Side-chain replacements in a nanobody against a DUF3343 protein

The target was a DUF3343 domain-containing protein from an Oscillospiraceae bacterium.

Target sequence: MDFAIIAFSSSTAANRLKKLALERNFYGVTIQQTPRALSQNGCSYSIRCPISTLTGLLGLADSYGVTHGYVYRESVDAAGRTFYQRMS

Starting nanobody, numbered sequentially along the chain: QVQLVETGGGLVQAGGSLRLSCAASGRYFFLYAIAWFRQAPGTEREFVALINFLGKTNYADSVKGRFVISRDNDKNMAYLQMNSLKSEDTAIYYCGARRGFPNRNPNEESAMDYWGQGTQVTVSS

Every structure and outcome described here came from a computer prediction of the complex, not from a measurement.

The first variant put threonine in place of the binder's Asn107 and was predicted to bind more strongly. Neither residue at this CDR3 position made steady contact with the target, and the binder's Phe101 stopped resting against target Ser52, so the contacts did not explain the gain. This variant became the template, the best design so far and the basis for further replacements.

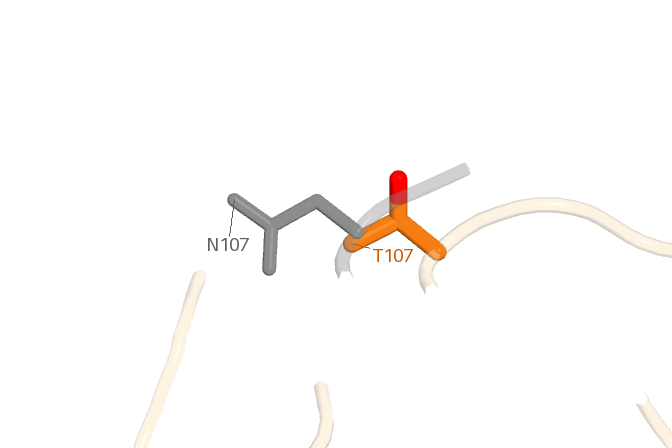
Threonine (orange) in place of binder Asn107 (gray), with no target residue (otherwise blue) near enough to draw. Only one of the repeated predictions is pictured each time, with dashes for its possible hydrogen bonds; the text counts only contacts that most of the models share.

Glutamine in place of the binder's Tyr28, in CDR1, probably enhanced recognition greatly, according to the model. Tyrosine had lain against target Leu58, Asp62 and His68, hydrogen-bonding to the histidine. Glutamine stayed against Leu58 and hydrogen-bonded to its backbone. Elsewhere in the binder, Arg27 settled against target Asp62, Phe53 reached target Thr55, and Arg99 exchanged its packing against Thr55 for a bond to that residue's backbone. The slimmer, flexible amide may have let all three loops seat better. This became the template.

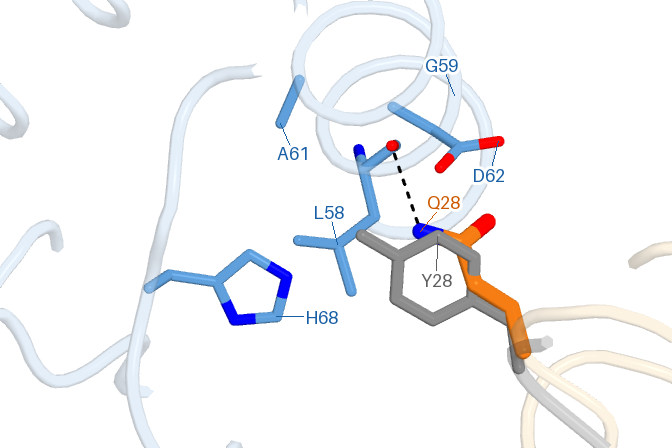
Glutamine in place of binder Tyr28, beside target Leu58, Asp62 and His68.

Introduced together into the binder, lysine in place of Arg27, glycine in place of Phe30, tyrosine in place of Arg99 and leucine in place of Gly100 severely compromised predicted affinity. The variant could not be placed reliably on the target. Glycine removed the ring that had nestled among target Leu58, Val71, Met87 and Ser88, a plausible cause, although no replacement was isolated here.

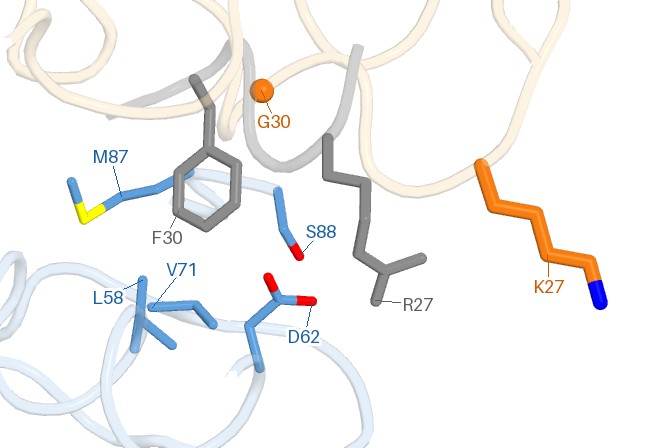
Glycine and lysine in place of binder Phe30 and Arg27, with target Leu58, Asp62, Val71 and Met87.

With methionine in place of both Phe30 and Arg99, proline in place of Phe53 and asparagine in place of Gly100, the binder lost much of its computed affinity. Its position became uncertain, leaving no new contacts to interpret. Both lost rings had touched target Met87, and proline may also have distorted CDR2. The template was kept.

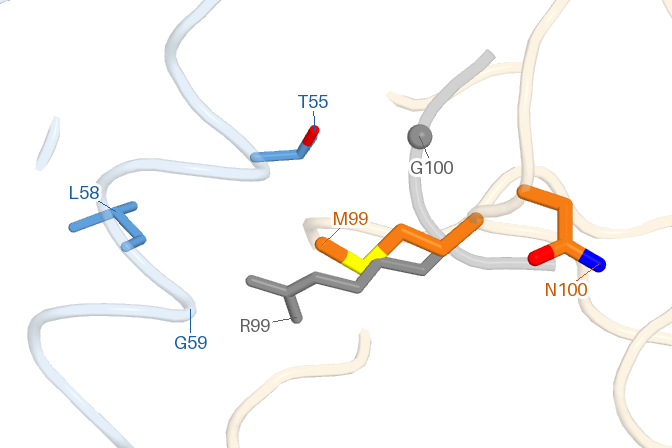
Methionine and asparagine in place of binder Arg99 and Gly100, overlaid on the template's pose near target Thr55, Leu58 and Gly59.

Threonine in place of the binder's Phe30, on its own, made predicted binding far weaker and left no dependable binding geometry. A short, polar side chain probably could not fill the largely hydrophobic space among target Leu58, Val71, Met87 and Ser88. Replacing this one ring was enough to undo the modelled interface.

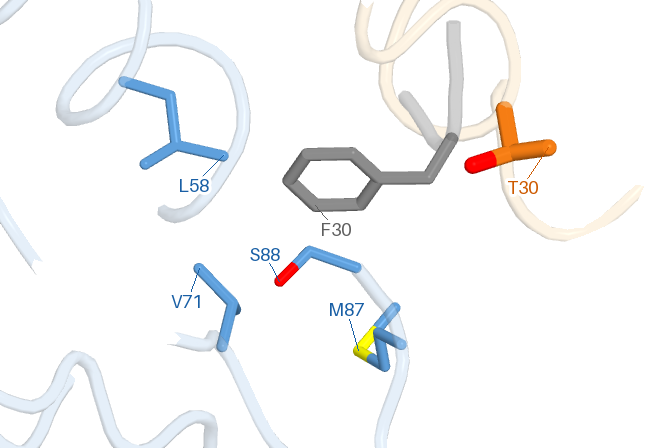
Threonine in place of binder Phe30, facing target Leu58, Val71, Met87 and Ser88.

Per the model, lysine in place of the binder's Arg27 probably left recognition intact. Lysine lost arginine's close packing against target Asp62 but preserved the salt bridge, suggesting that positive charge mattered more than exact shape. With no clear gain, the template retained arginine.

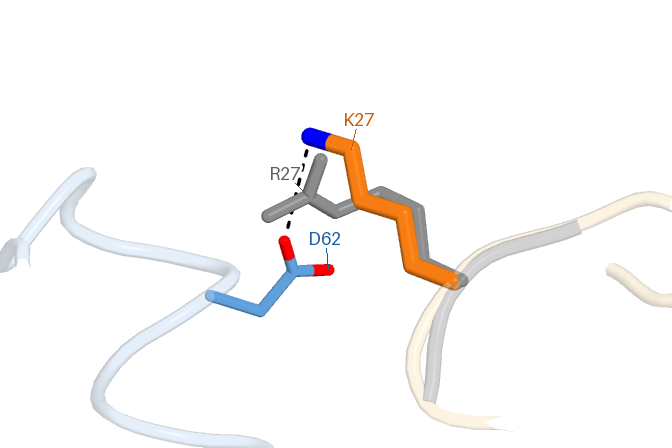
Lysine in place of binder Arg27, beside target Asp62.

A binder carrying threonine in place of Gln28, asparagine in place of Phe30, leucine in place of Phe53 and aspartate in place of Leu54 had sharply reduced predicted affinity. No trustworthy arrangement emerged, and the variant was dropped. Losing Phe30 may have sufficed, but aspartate also brought a charge where leucine had lain against target Ile51 and Arg73, and threonine may have been too short to bond to the backbone of target Leu58.

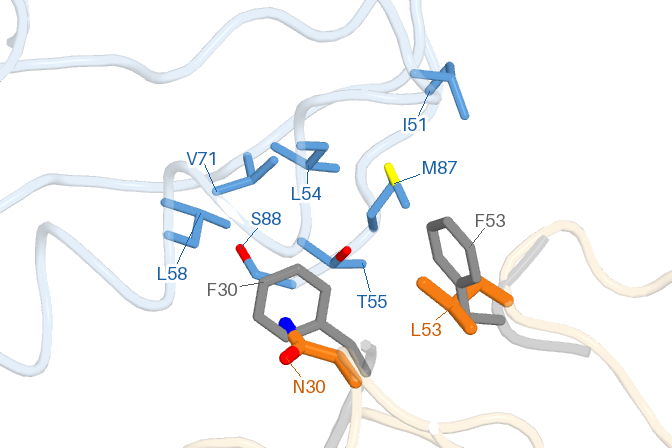
Leucine and asparagine in place of binder Phe53 and Phe30, overlaid on the template's pose near target Ile51, Thr55, Leu58 and Met87.

As a result of tyrosine in place of the binder's Arg27, much of the modelled affinity was lost. Tyrosine still leaned on target Asp62 but, being uncharged, formed no salt bridge. The neighbouring Gln28 also lost its hydrogen bond and packing with target Leu58. Read alongside the lysine variant, this pointed to a need for positive charge at position 27.

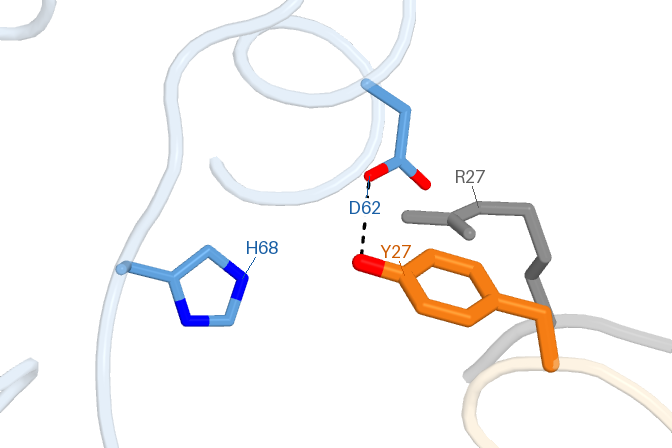
Tyrosine in place of binder Arg27, near target Asp62 and His68.

Arginine in place of Phe30, tryptophan in place of Leu54, tyrosine in place of Arg99 and leucine in place of Gly100 were together predicted to make the nanobody bind far more weakly. The model could not settle on a placement. Burying arginine's charge in the site that had held Phe30 was probably costly, though the other replacements may have contributed. None was kept.

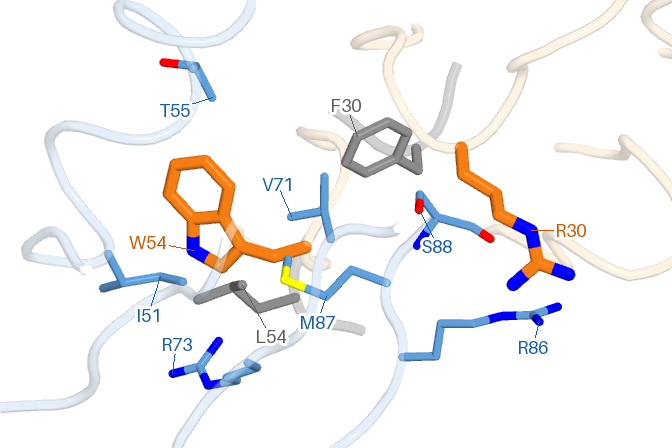
Arginine and tryptophan in place of binder Phe30 and Leu54, with target Ile51, Val71, Arg73 and Met87.

In the model, a binder with phenylalanine in place of Arg27, valine in place of Phe53, arginine in place of Gly100 and threonine in place of Phe101 probably recognized the target far less well. Its docking was uncertain even though Phe30 remained. Losing the charge that paired with target Asp62 was one possible cause among several. The template stayed unchanged.

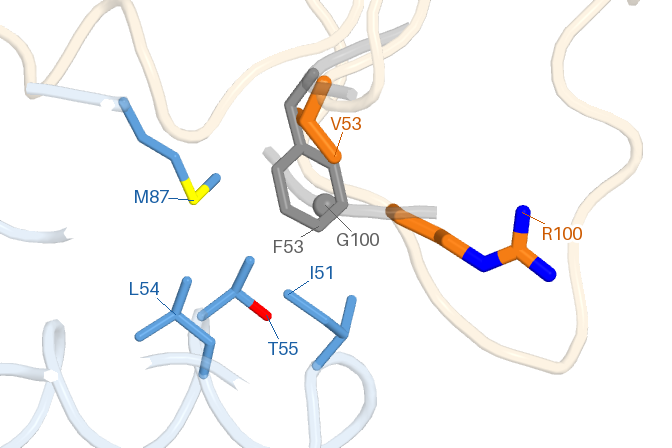
Valine and arginine in place of binder Phe53 and Gly100, overlaid on the template's pose near target Ile51, Thr55 and Met87.

Introduced into the binder, isoleucine in place of Phe53, asparagine in place of Gly55 and leucine in place of both Phe101 and Pro106 improved predicted affinity. Phe53 had rested against target Ile51, Thr55 and Met87, whereas isoleucine only grazed the last two. Leu101 newly brushed target Ile51, while binder positions 55 and 106 had no lasting contact before or after. These light contacts did not explain the gain, and no single replacement could be credited. All four entered the template.

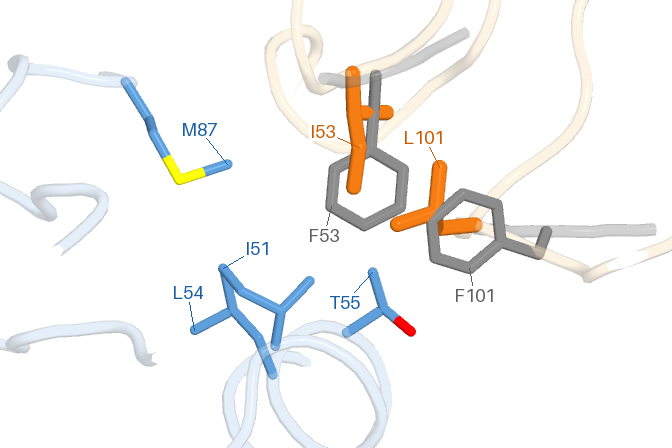
Isoleucine and leucine in place of binder Phe53 and Phe101, with target Ile51, Leu54, Thr55 and Met87.

With lysine in place of the binder's Glu108, computed affinity was neither clearly gained nor lost. Neither side chain engaged the target steadily, which probably explained why even a charge reversal was tolerated. Glutamate was retained.

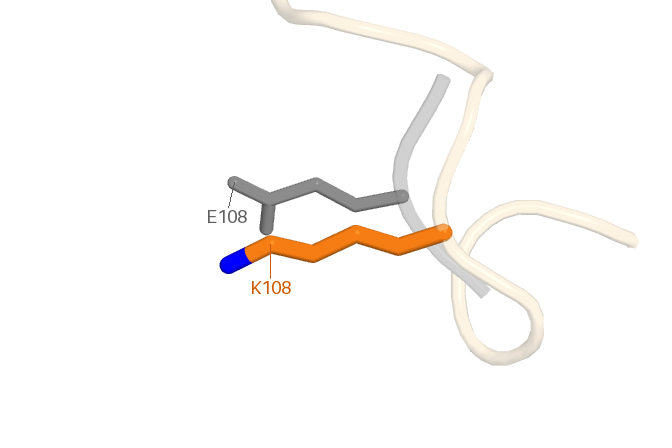
Lysine in place of binder Glu108, with no target residue close enough to draw.

Glycine in place of the binder's Asn105 made predicted binding little different. This CDR3 position had no stable target contact in either form, so removing its side chain apparently cost little. The template kept asparagine.

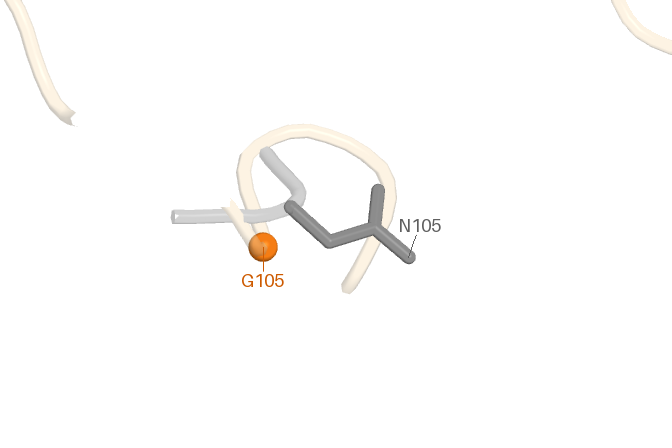
Glycine in place of binder Asn105, with no target residue in range.

Serine in place of the binder's Phe30 probably impaired recognition severely, by the model's estimate, and no reliable complex emerged. Like threonine, serine offered a small hydroxyl-bearing side chain where a broad ring had met target Leu58, Val71, Met87 and Ser88. The newer template apparently still depended on that ring.

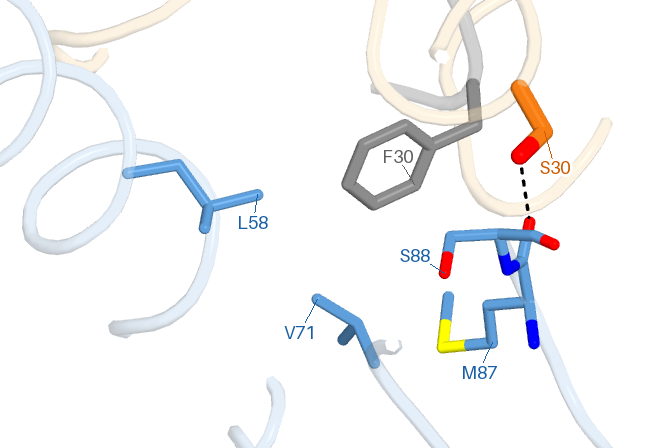
Serine in place of binder Phe30, facing target Leu58, Val71, Met87 and Ser88.

Placed in the binder, glycine in place of Asn103 roughly conserved the expected affinity. Neither residue held a consistent contact with the target, as at position 105. The replacement was not carried forward.

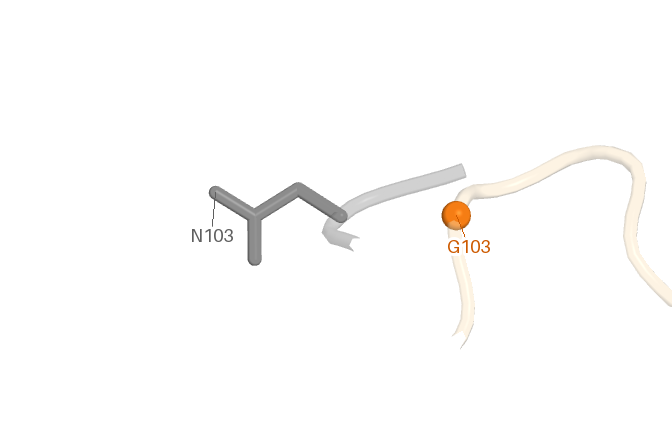
Glycine in place of binder Asn103, with no target residue near enough to show.

With methionine in place of both Phe30 and Leu54, tyrosine in place of Leu31 and leucine in place of Arg99, the binder lost much of its predicted affinity and could not be positioned with confidence. Flexible methionine may have substituted poorly for the ring, and tyrosine may have crowded the spot where Leu31 had met target Leu54, Thr55 and Leu58. The effects could not be separated.

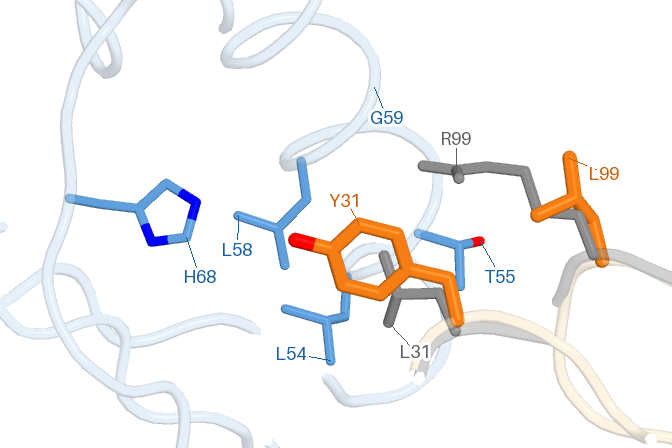
Tyrosine and leucine in place of binder Leu31 and Arg99, overlaid on the template's pose near target Leu54, Thr55 and Leu58.

The best design overall therefore carried Gln28, Ile53, Asn55, Leu101, Leu106 and Thr107. Its interface was modelled with confidence, and it was predicted to bind far better than the starting nanobody.

Final sequence: QVQLVETGGGLVQAGGSLRLSCAASGRQFFLYAIAWFRQAPGTEREFVALINILNKTNYADSVKGRFVISRDNDKNMAYLQMNSLKSEDTAIYYCGARRGLPNRNLTEESAMDYWGQGTQVTVSS

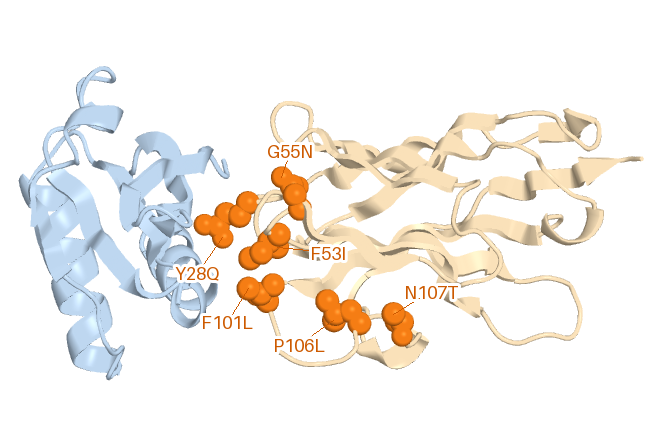
The final complex, with the target pale blue, the binder pale orange and side chains that differ from the start as orange spheres.

Taken together, the predictions favored a binder whose CDR1 fitted the target's helical surface from Leu54 to Asp62. That meant a positive charge at binder position 27 for target Asp62, glutamine at 28 to reach the backbone of target Leu58, and phenylalanine at 30 to lie among target Leu58, Val71, Met87 and Ser88.

Other binder residues supported the final interface, though none was tested alone. Leu31 lay against target Leu54, Thr55 and Leu58, and the binder's own Leu54 against target Arg73. Arg99 and framework Asn73 hydrogen-bonded to the backbones of target Thr55 and Met87, respectively, while framework Asp74 formed a salt bridge with target Arg86.

Binder positions 103, 105 and 108 tolerated the replacements tried. The predictions argued against tyrosine at 27 or 28 and, most consistently, against giving up the phenylalanine at 30, for which small polar side chains were no substitute.